# A helical minibinder on a bacterial phosphoesterase

The binder covered a loop-rich surface of a phosphoesterase from Alicyclobacillaceae, where arginines and histidines surrounded a tryptophan and an isoleucine. All structures and outcomes here were predicted by computer, and none came from an experiment.

Target sequence: MRLCVVSDTHRHRHELLTAIKSAQPLDAILHAGDETSDVEWLAERVDWPIYAVAGNWDRPTPAYPLERVITDFGPPMYLTHGHHLRVKEGLGGLVARAQACGAQVAVFGHTHIALAAVQSGCLLLNPGSLSIPRGRRERTFALLELEPSAGGHGYDVRVSHWTAAGDMTNATLRVHLPASTTSS

Starting binder, 67 residues: MALKDMSTEQVRREFKRLYALMYRGLRIHHEYPGDFPSQEAYDDAQYVVKGVGNLADARDAELERRQ

This is the structural model for those sequences.
């Protein structure tokens, strides 16, 4: 499974489309908010499914909730913008909420800072911003690649950050996510 | 003058100007949040930037329609 992850696009719609097309082939697009009008614009121009949430520049609706859990790609994934979890002040609230939802991956935005890290067994992913990056100077998106592990136990996951021009901005993070343990 | 009555060159010039203004407003809002005298001023600035963005989007959509 190959997912293009974007956030904080703030009407940089042509750069957004360029990034998406450079990342083909895709199974889906994740948009972590700011702004959902960019998602509506993009949906008219691509055929991949788009999973999106409302950011602090958006109004939440049933189509664009504040948070969502995605199970379509193997490990449960928590998608949010993160502003209501105060992610600019620390990631503890994000981790706690993702764990409460049973998620092994948490995708968020709001900070405009590209991040891929593991905390408390949860893969935390911020794609950065295609509009106004913070921390680093590059406008980035992320690729999230998920494969069932050899031997059939859990998932091997790769995260990489890219510019729309096709330049990788960080070394690929590789993570093994164990199978979710459920009683029968 | 209504957008439909403008030349394509005029629409393109206005798009570029409005987009640059929107981007400047976004940068101020994100890079200097403490320079606003109140939360209301901060929220009003966000509203203004969104309005400028809507105007730019209308020009972009019109350019696409003319293609």
């Amino acid at each position: 499974m190959r997912l293009c992850v974007v956030s904080d696009t703030h009407r940089h719609r042509h750069e957004l489309l360029t990034a998406i097309k450079s990342a083909q082939p895709l199974d889906a697009i994740l948009h972590a908010g700011d702004e959902t009008s960019d998602v509506e614009w993009l949906a008219e121009r691509v055929d991949w499914p788009i999973y999106a949430v409302a950011g602090n520049w958006d109004r939440p609706t049933p189509a664009y909730p504040l948070e969502r859990v995605i199970t379509d790609f193997g490990p449960p994934m928590y998608l949010t913008h993160g502003h209501h979890l105060r992610v600019k002040e620390g990631l503890g609230g994000l981790v706690a909420r993702a764990q409460a939802c049973g998620a092994q991956v948490a995708v968020f935005g709001h900070t405009h800072i590209a991040l891929a890290a593991v905390q408390s067994g949860c893969l935390l992913l911020n794609p950065g911003s295609l509009s106004i990056p913070r921390g680093r100077r590059e406008r980035t998106f992320a690729l999230l690649e998920l494969e069932p592990s050899a031997g059939g136990h859990g998932y091997d996951v790769r995260v990489s950050h890219w510019t729309a021009a096709g330049d990788m901005t960080n070394a690929t993070l590789r993570v093994h996510l164990p199978a979710s343990t459920t009683s029968s | 003058m209504a957008l439909k009555d403008m030349s394509t060159e005029q629409v393109r010039r206005e798009f570029k100007r409005l987009y640059a203004l929107m981007y400047r407003g976004l940068r101020i809002h994100h890079e200097y949040p403490g320079d606003f005298p109140s939360q209301e001023a901060y929220d009003d600035a966000q509203y203004v930037v969104k309005g400028v963005g809507n105007l730019a989007d209308a020009r972009d959509a019109e350019l696409e329609r003319r293609q």

The binder's first helix lay across target H10, H12, W57 and I132. Its second also touched W57, then ran a line of acidic side chains past target R11, R13, H14 and R45. Each mutant was built on and compared with the parent, the best design so far. Mutations came in groups, so explanations for any one of them are inferences.

## The contact faces of the two helices

The first mutant changed Y to M at position 19, Y to D at 23, R to I at 27 and Q to F at 46. It outperformed the starting design in silico. Binder M19 lay against target R11 and H12, while D23 took over Y19's hydrogen bond to H12. Binder I27 gave target I132 a nonpolar partner where arginine had only grazed it, and F46 kept the contact with target W57. Binder H30 traded target W57 and R134 for hydrogen bonds to K88. This mutant became the parent.

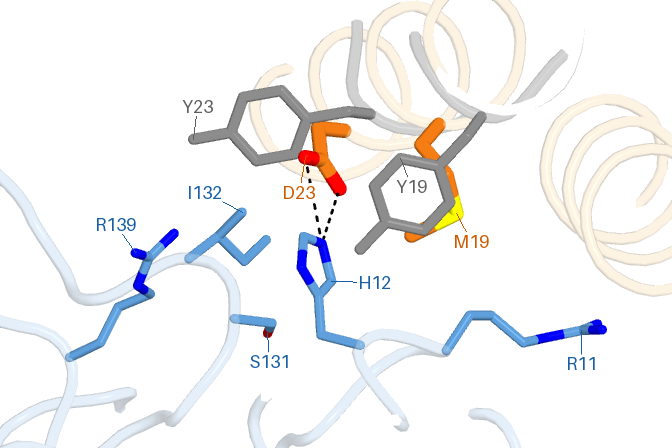
Y to D at 23 and Y to M at 19 near target R11, H12 and I132, with old side chains gray, new ones orange and target residues blue. In every panel, a dashed line is a polar contact in that particular model; the discussion ignores those that don't recur across predictions.

With L to E at position 26, I to L at 27, E to H at 31 and D to E at 57, predicted affinity fell sharply. Binder L26 had nestled against target H10, W57 and I132. Glutamate hydrogen-bonded to H10, but it lost I132 and brought a negative charge close to target E35, a likely penalty. The other replacements kept their partners.

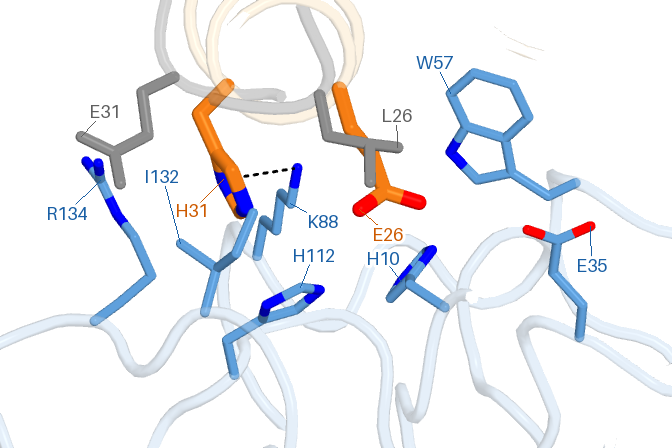
L to E at 26 and E to H at 31 near target H10, E35, W57 and R134.

Changing I to R at position 27, K to D at 50 and G to S at 53 also gave a large drop in predicted affinity. The complex could not be modelled reliably, so the new contacts were unknown. In the parent, binder K50 lay on target W57, hydrogen-bonded to its backbone and formed a salt bridge with E35. A short, acidic aspartate would suit that role poorly.

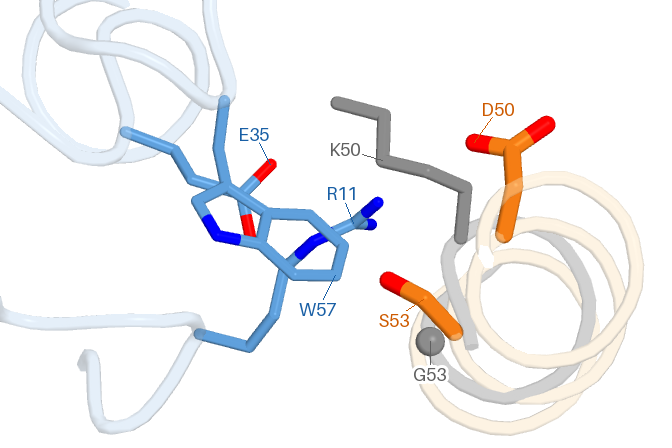
K to D at 50 and G to S at 53, laid onto the parent's pose beside target R11, E35 and W57.

## Around target W57 and K88

A mutant with H to W at position 29, H to N at 30 and F to M at 46 underperformed in silico. Binder W29 and M46 still rested on target W57. Binder N30 kept a hydrogen bond to target K88 but lacked the ring's packing against K88 and H112. Binder K50 also lost its salt bridge to target E35, which may have contributed.

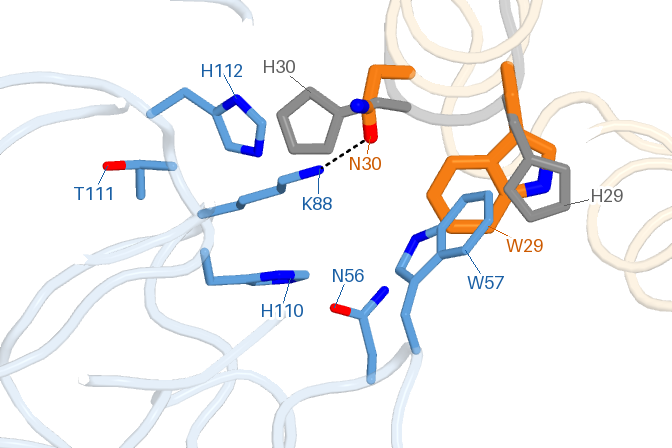
H to N at 30 and H to W at 29 near target W57, K88 and H112.

Predicted affinity plunged with L to Q at position 26, E to M at 31, K to G at 50 and E to K at 64. No dependable pose emerged. The mutations removed both binder L26 and K50 from around target W57, and reversed the charge that had paired with target R45.

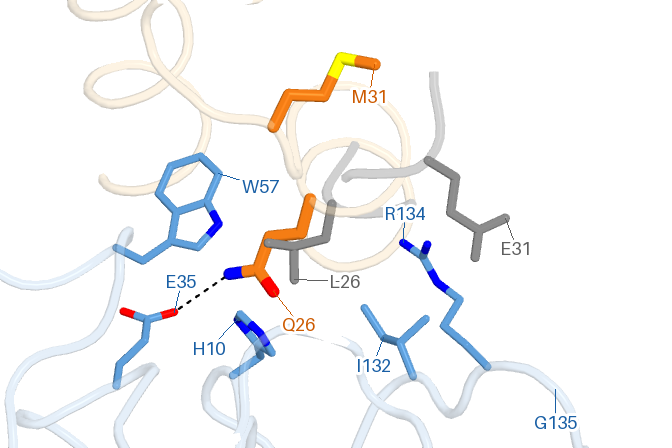
L to Q at 26 and E to M at 31 with target H10, W57, I132 and R134.

## The basic patch and the edges of the site

The combination of I to F at position 27, N to Y at 54 and D to S at 60 underperformed heavily in silico. Binder F27 still met target I132, but Y54 and S60 only brushed target R11 and H14, where N54 and D60 had made hydrogen bonds. Losing those polar links probably hurt.

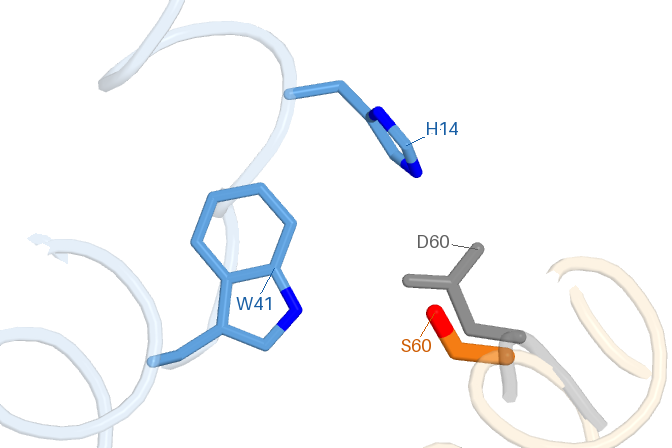
D to S at 60 beside target H14 and W41.

After H to A at position 30, F to Y at 46 and E to D at 64, predicted affinity was essentially unchanged, and the parent was retained. Binder Y46 stayed on target W57, and D64 still paired with target R45. Alanine gave up nearly all of binder H30's contacts with target K88 and H112, suggesting that they were dispensable in this combination.

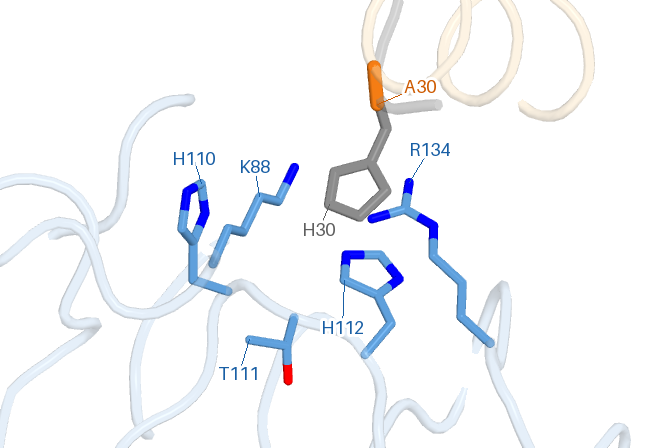
H to A at 30 near target K88 and H112.

Mutating I to V at position 27, H to I at 29, H to F at 30 and K to D at 50 lowered predicted affinity steeply. The binder's placement was too uncertain to read contacts. Aspartate at 50 would again have offered an acid to target E35 where the parent offered a base.

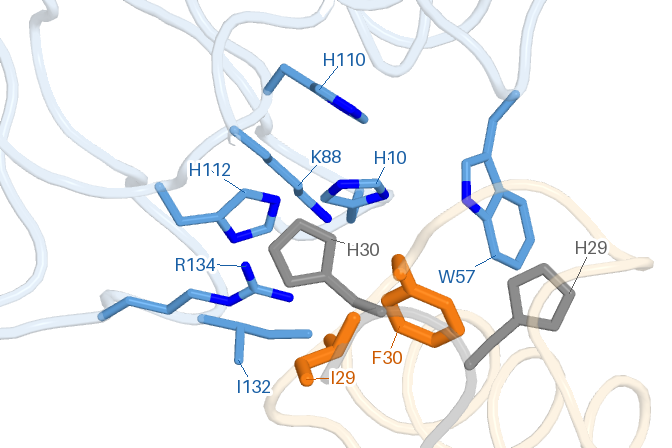
H to F at 30 and H to I at 29 with target W57, K88 and H112.

With E to K at position 31, D to N at 57 and E to Q at 64, the design fell far below the parent in silico. Binder N57 made only hydrogen bonds to target R11 and R13, where D57 had formed salt bridges. Binder Q64 lost target R45, and K31 scarcely reached target R134. Stripping acids from an arginine-rich interface was the likely cost.

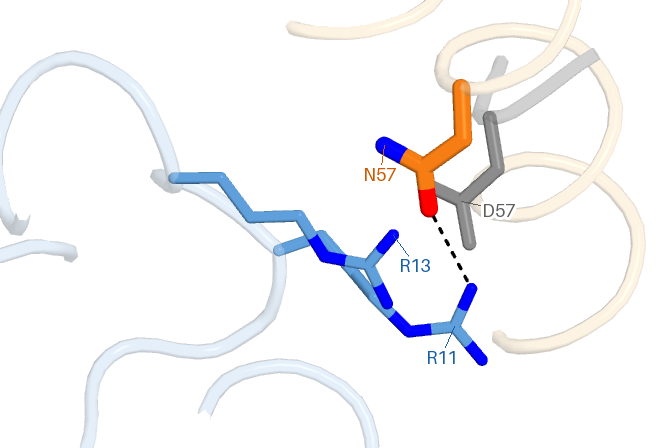
D to N at 57 facing target R11 and R13.

For E to D at position 31, F to K at 46 and N to D at 54, predicted affinity rose. Binder D31 turned simple packing against target R134 into a salt bridge, and D54 did the same for the hydrogen bond to target R11. Binder K46 still lay on target W57 and added a hydrogen bond to the backbone of N56, showing how lysine can offer both a nonpolar stem and a polar tip. All three mutations passed into the new parent.

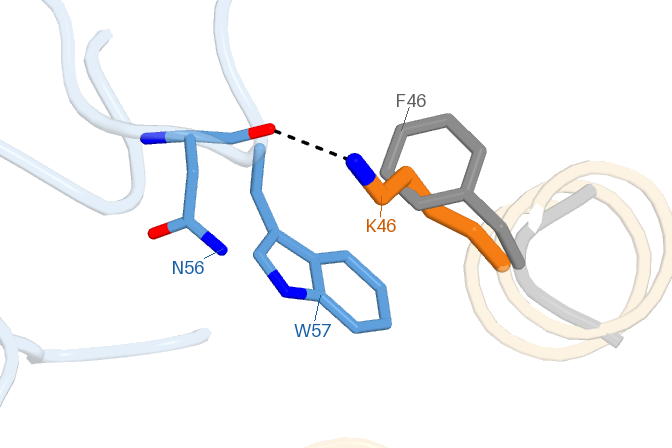
F to K at 46 beside target N56 and W57.

## The loops from target N56 to R134

The mutant carrying I to T at position 27, Y to T at 42, K to E at 46 and E to Q at 64 underperformed in silico. Binder T27 hardly touched target I132, and T42 lost tyrosine's faint contact with target N56. Binder E46 stayed on target W57 but could not donate lysine's hydrogen bond to N56. The salt bridges to target R45 and E35 disappeared too.

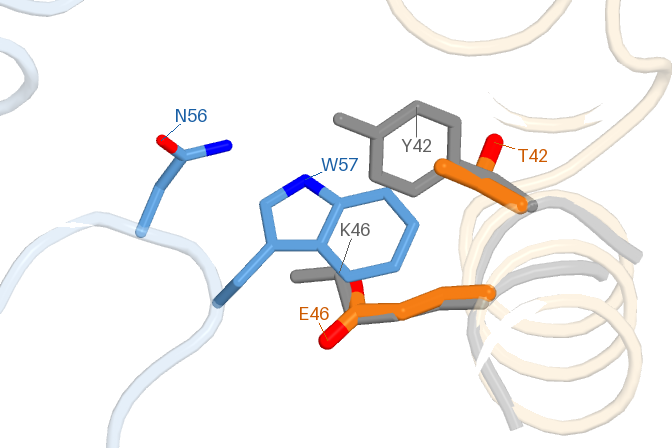
K to E at 46 and Y to T at 42 near target N56 and W57.

Predicted affinity declined with H to L at position 29, H to Y at 30, K to Q at 46 and D to E at 60. Binder L29 and E60 preserved their contacts, while Y30 exchanged hydrogen bonds to target K88 and H110 for one to the T111 backbone. Binder Q46 lost target N56 and K50 lost target E35, possibly outweighing the tyrosine's broader packing.

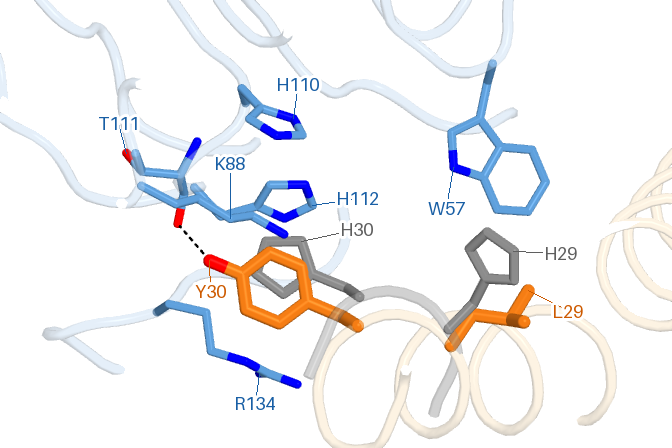
H to Y at 30 and H to L at 29 near target W57, K88, T111 and H112.

Introducing L to P at position 26, D to E at 31, V to T at 49 and E to K at 64 caused a large fall in predicted affinity. The binder shifted, and neither P26 nor K64 held a stable contact, although T49 stayed on target W57. Binder E31 left target R134 and landed near the target's acidic D8 and D34. Proline disrupts helices and may have prompted the move.

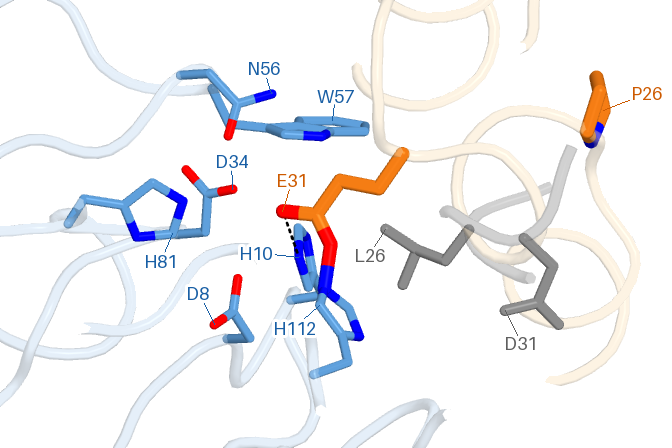
D to E at 31 and L to P at 26 near target D8, H10, D34 and W57, with the old binder laid onto the new pose.

A mutant with D to Y at position 23, I to R at 27, H to Y at 30 and K to V at 50 underperformed by a wide margin in silico. Binder Y30 made extensive contacts with target H10, W57, H112 and I132. However, Y23 lost the hydrogen bond to target H12, R27 only skimmed I132, and V50 could not pair with target E35. The new contacts apparently did not compensate.

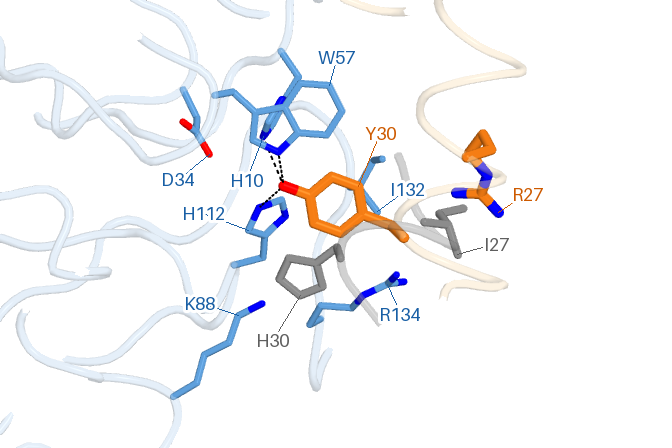
H to Y at 30 and I to R at 27 among target H10, W57, H112 and I132.

## Target R11, H12 and R13

With D to S at position 23, I to M at 27, K to R at 46 and D to E at 57, predicted affinity dropped. Binder E57 kept the salt bridges to target R11 and R13, and M27 stayed on target I132. Binder S23 held target H12 but lost I132, R46 lost target N56, and H30 lost its hydrogen bonds to target K88. These small losses may have added up.

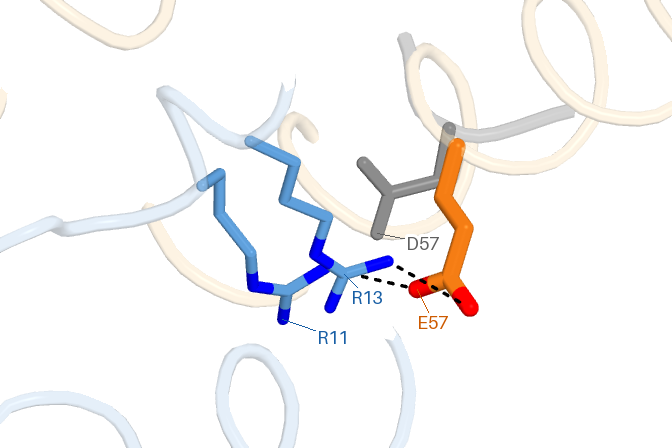
D to E at 57 facing target R11 and R13.

Changing D to Q at position 23, K to V at 50, D to S at 57 and E to D at 64 sent predicted affinity far down. Binder Q23 lost the hydrogen bond to target H12, and V50 kept only its packing on target W57. Binder S57 and D64 made just glancing contact with their target arginines, so the salt bridges to E35, R11, R13 and R45 from these positions were gone.

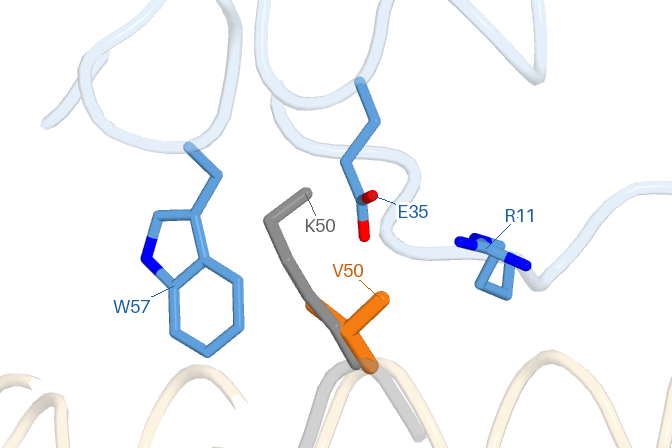
K to V at 50 beside target R11, E35 and W57.

## The whole interface

The best design combined the mutations of the first and tenth mutants, and it far outperformed the starting binder in silico, with a confidently predicted interface.

Final binder: MALKDMSTEQVRREFKRLMALMDRGLIIHHDYPGDFPSQEAYDDAKYVVKGVGDLADARDAELERRQ

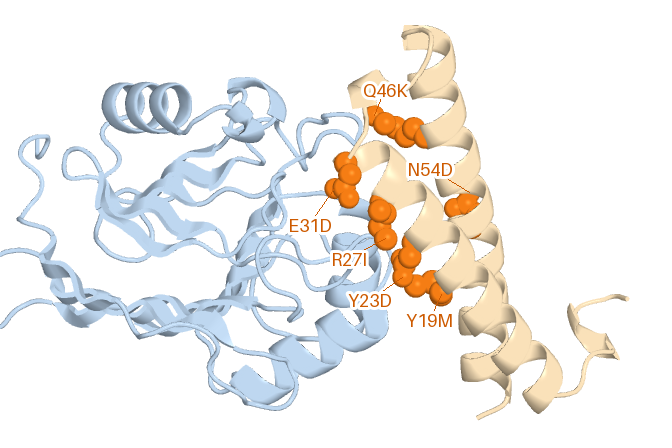
The final complex, with the target pale blue, the binder pale orange and side chains that differ from the start as orange spheres.

The predictions favored a nonpolar center flanked by matched charges. Binder L26, H29 and V49 packed around target W57, joined by lysines at 46 and 50 whose tips reached target N56 and E35. Binder M19 and M22 covered target R11, and I27 covered I132. Acids suited binder positions 31, 54, 57 and 64, opposite target R134, R11, R13 and R45, while aspartates at 23 and 60 hydrogen-bonded to target H12 and H14.

The predictions argued against replacing binder L26 or K50, since every mutant that did so fared far worse, although none tested either change alone. They also disfavored acids near target E35, proline in the first helix, and neutral or positive replacements for the acids facing the target's arginines.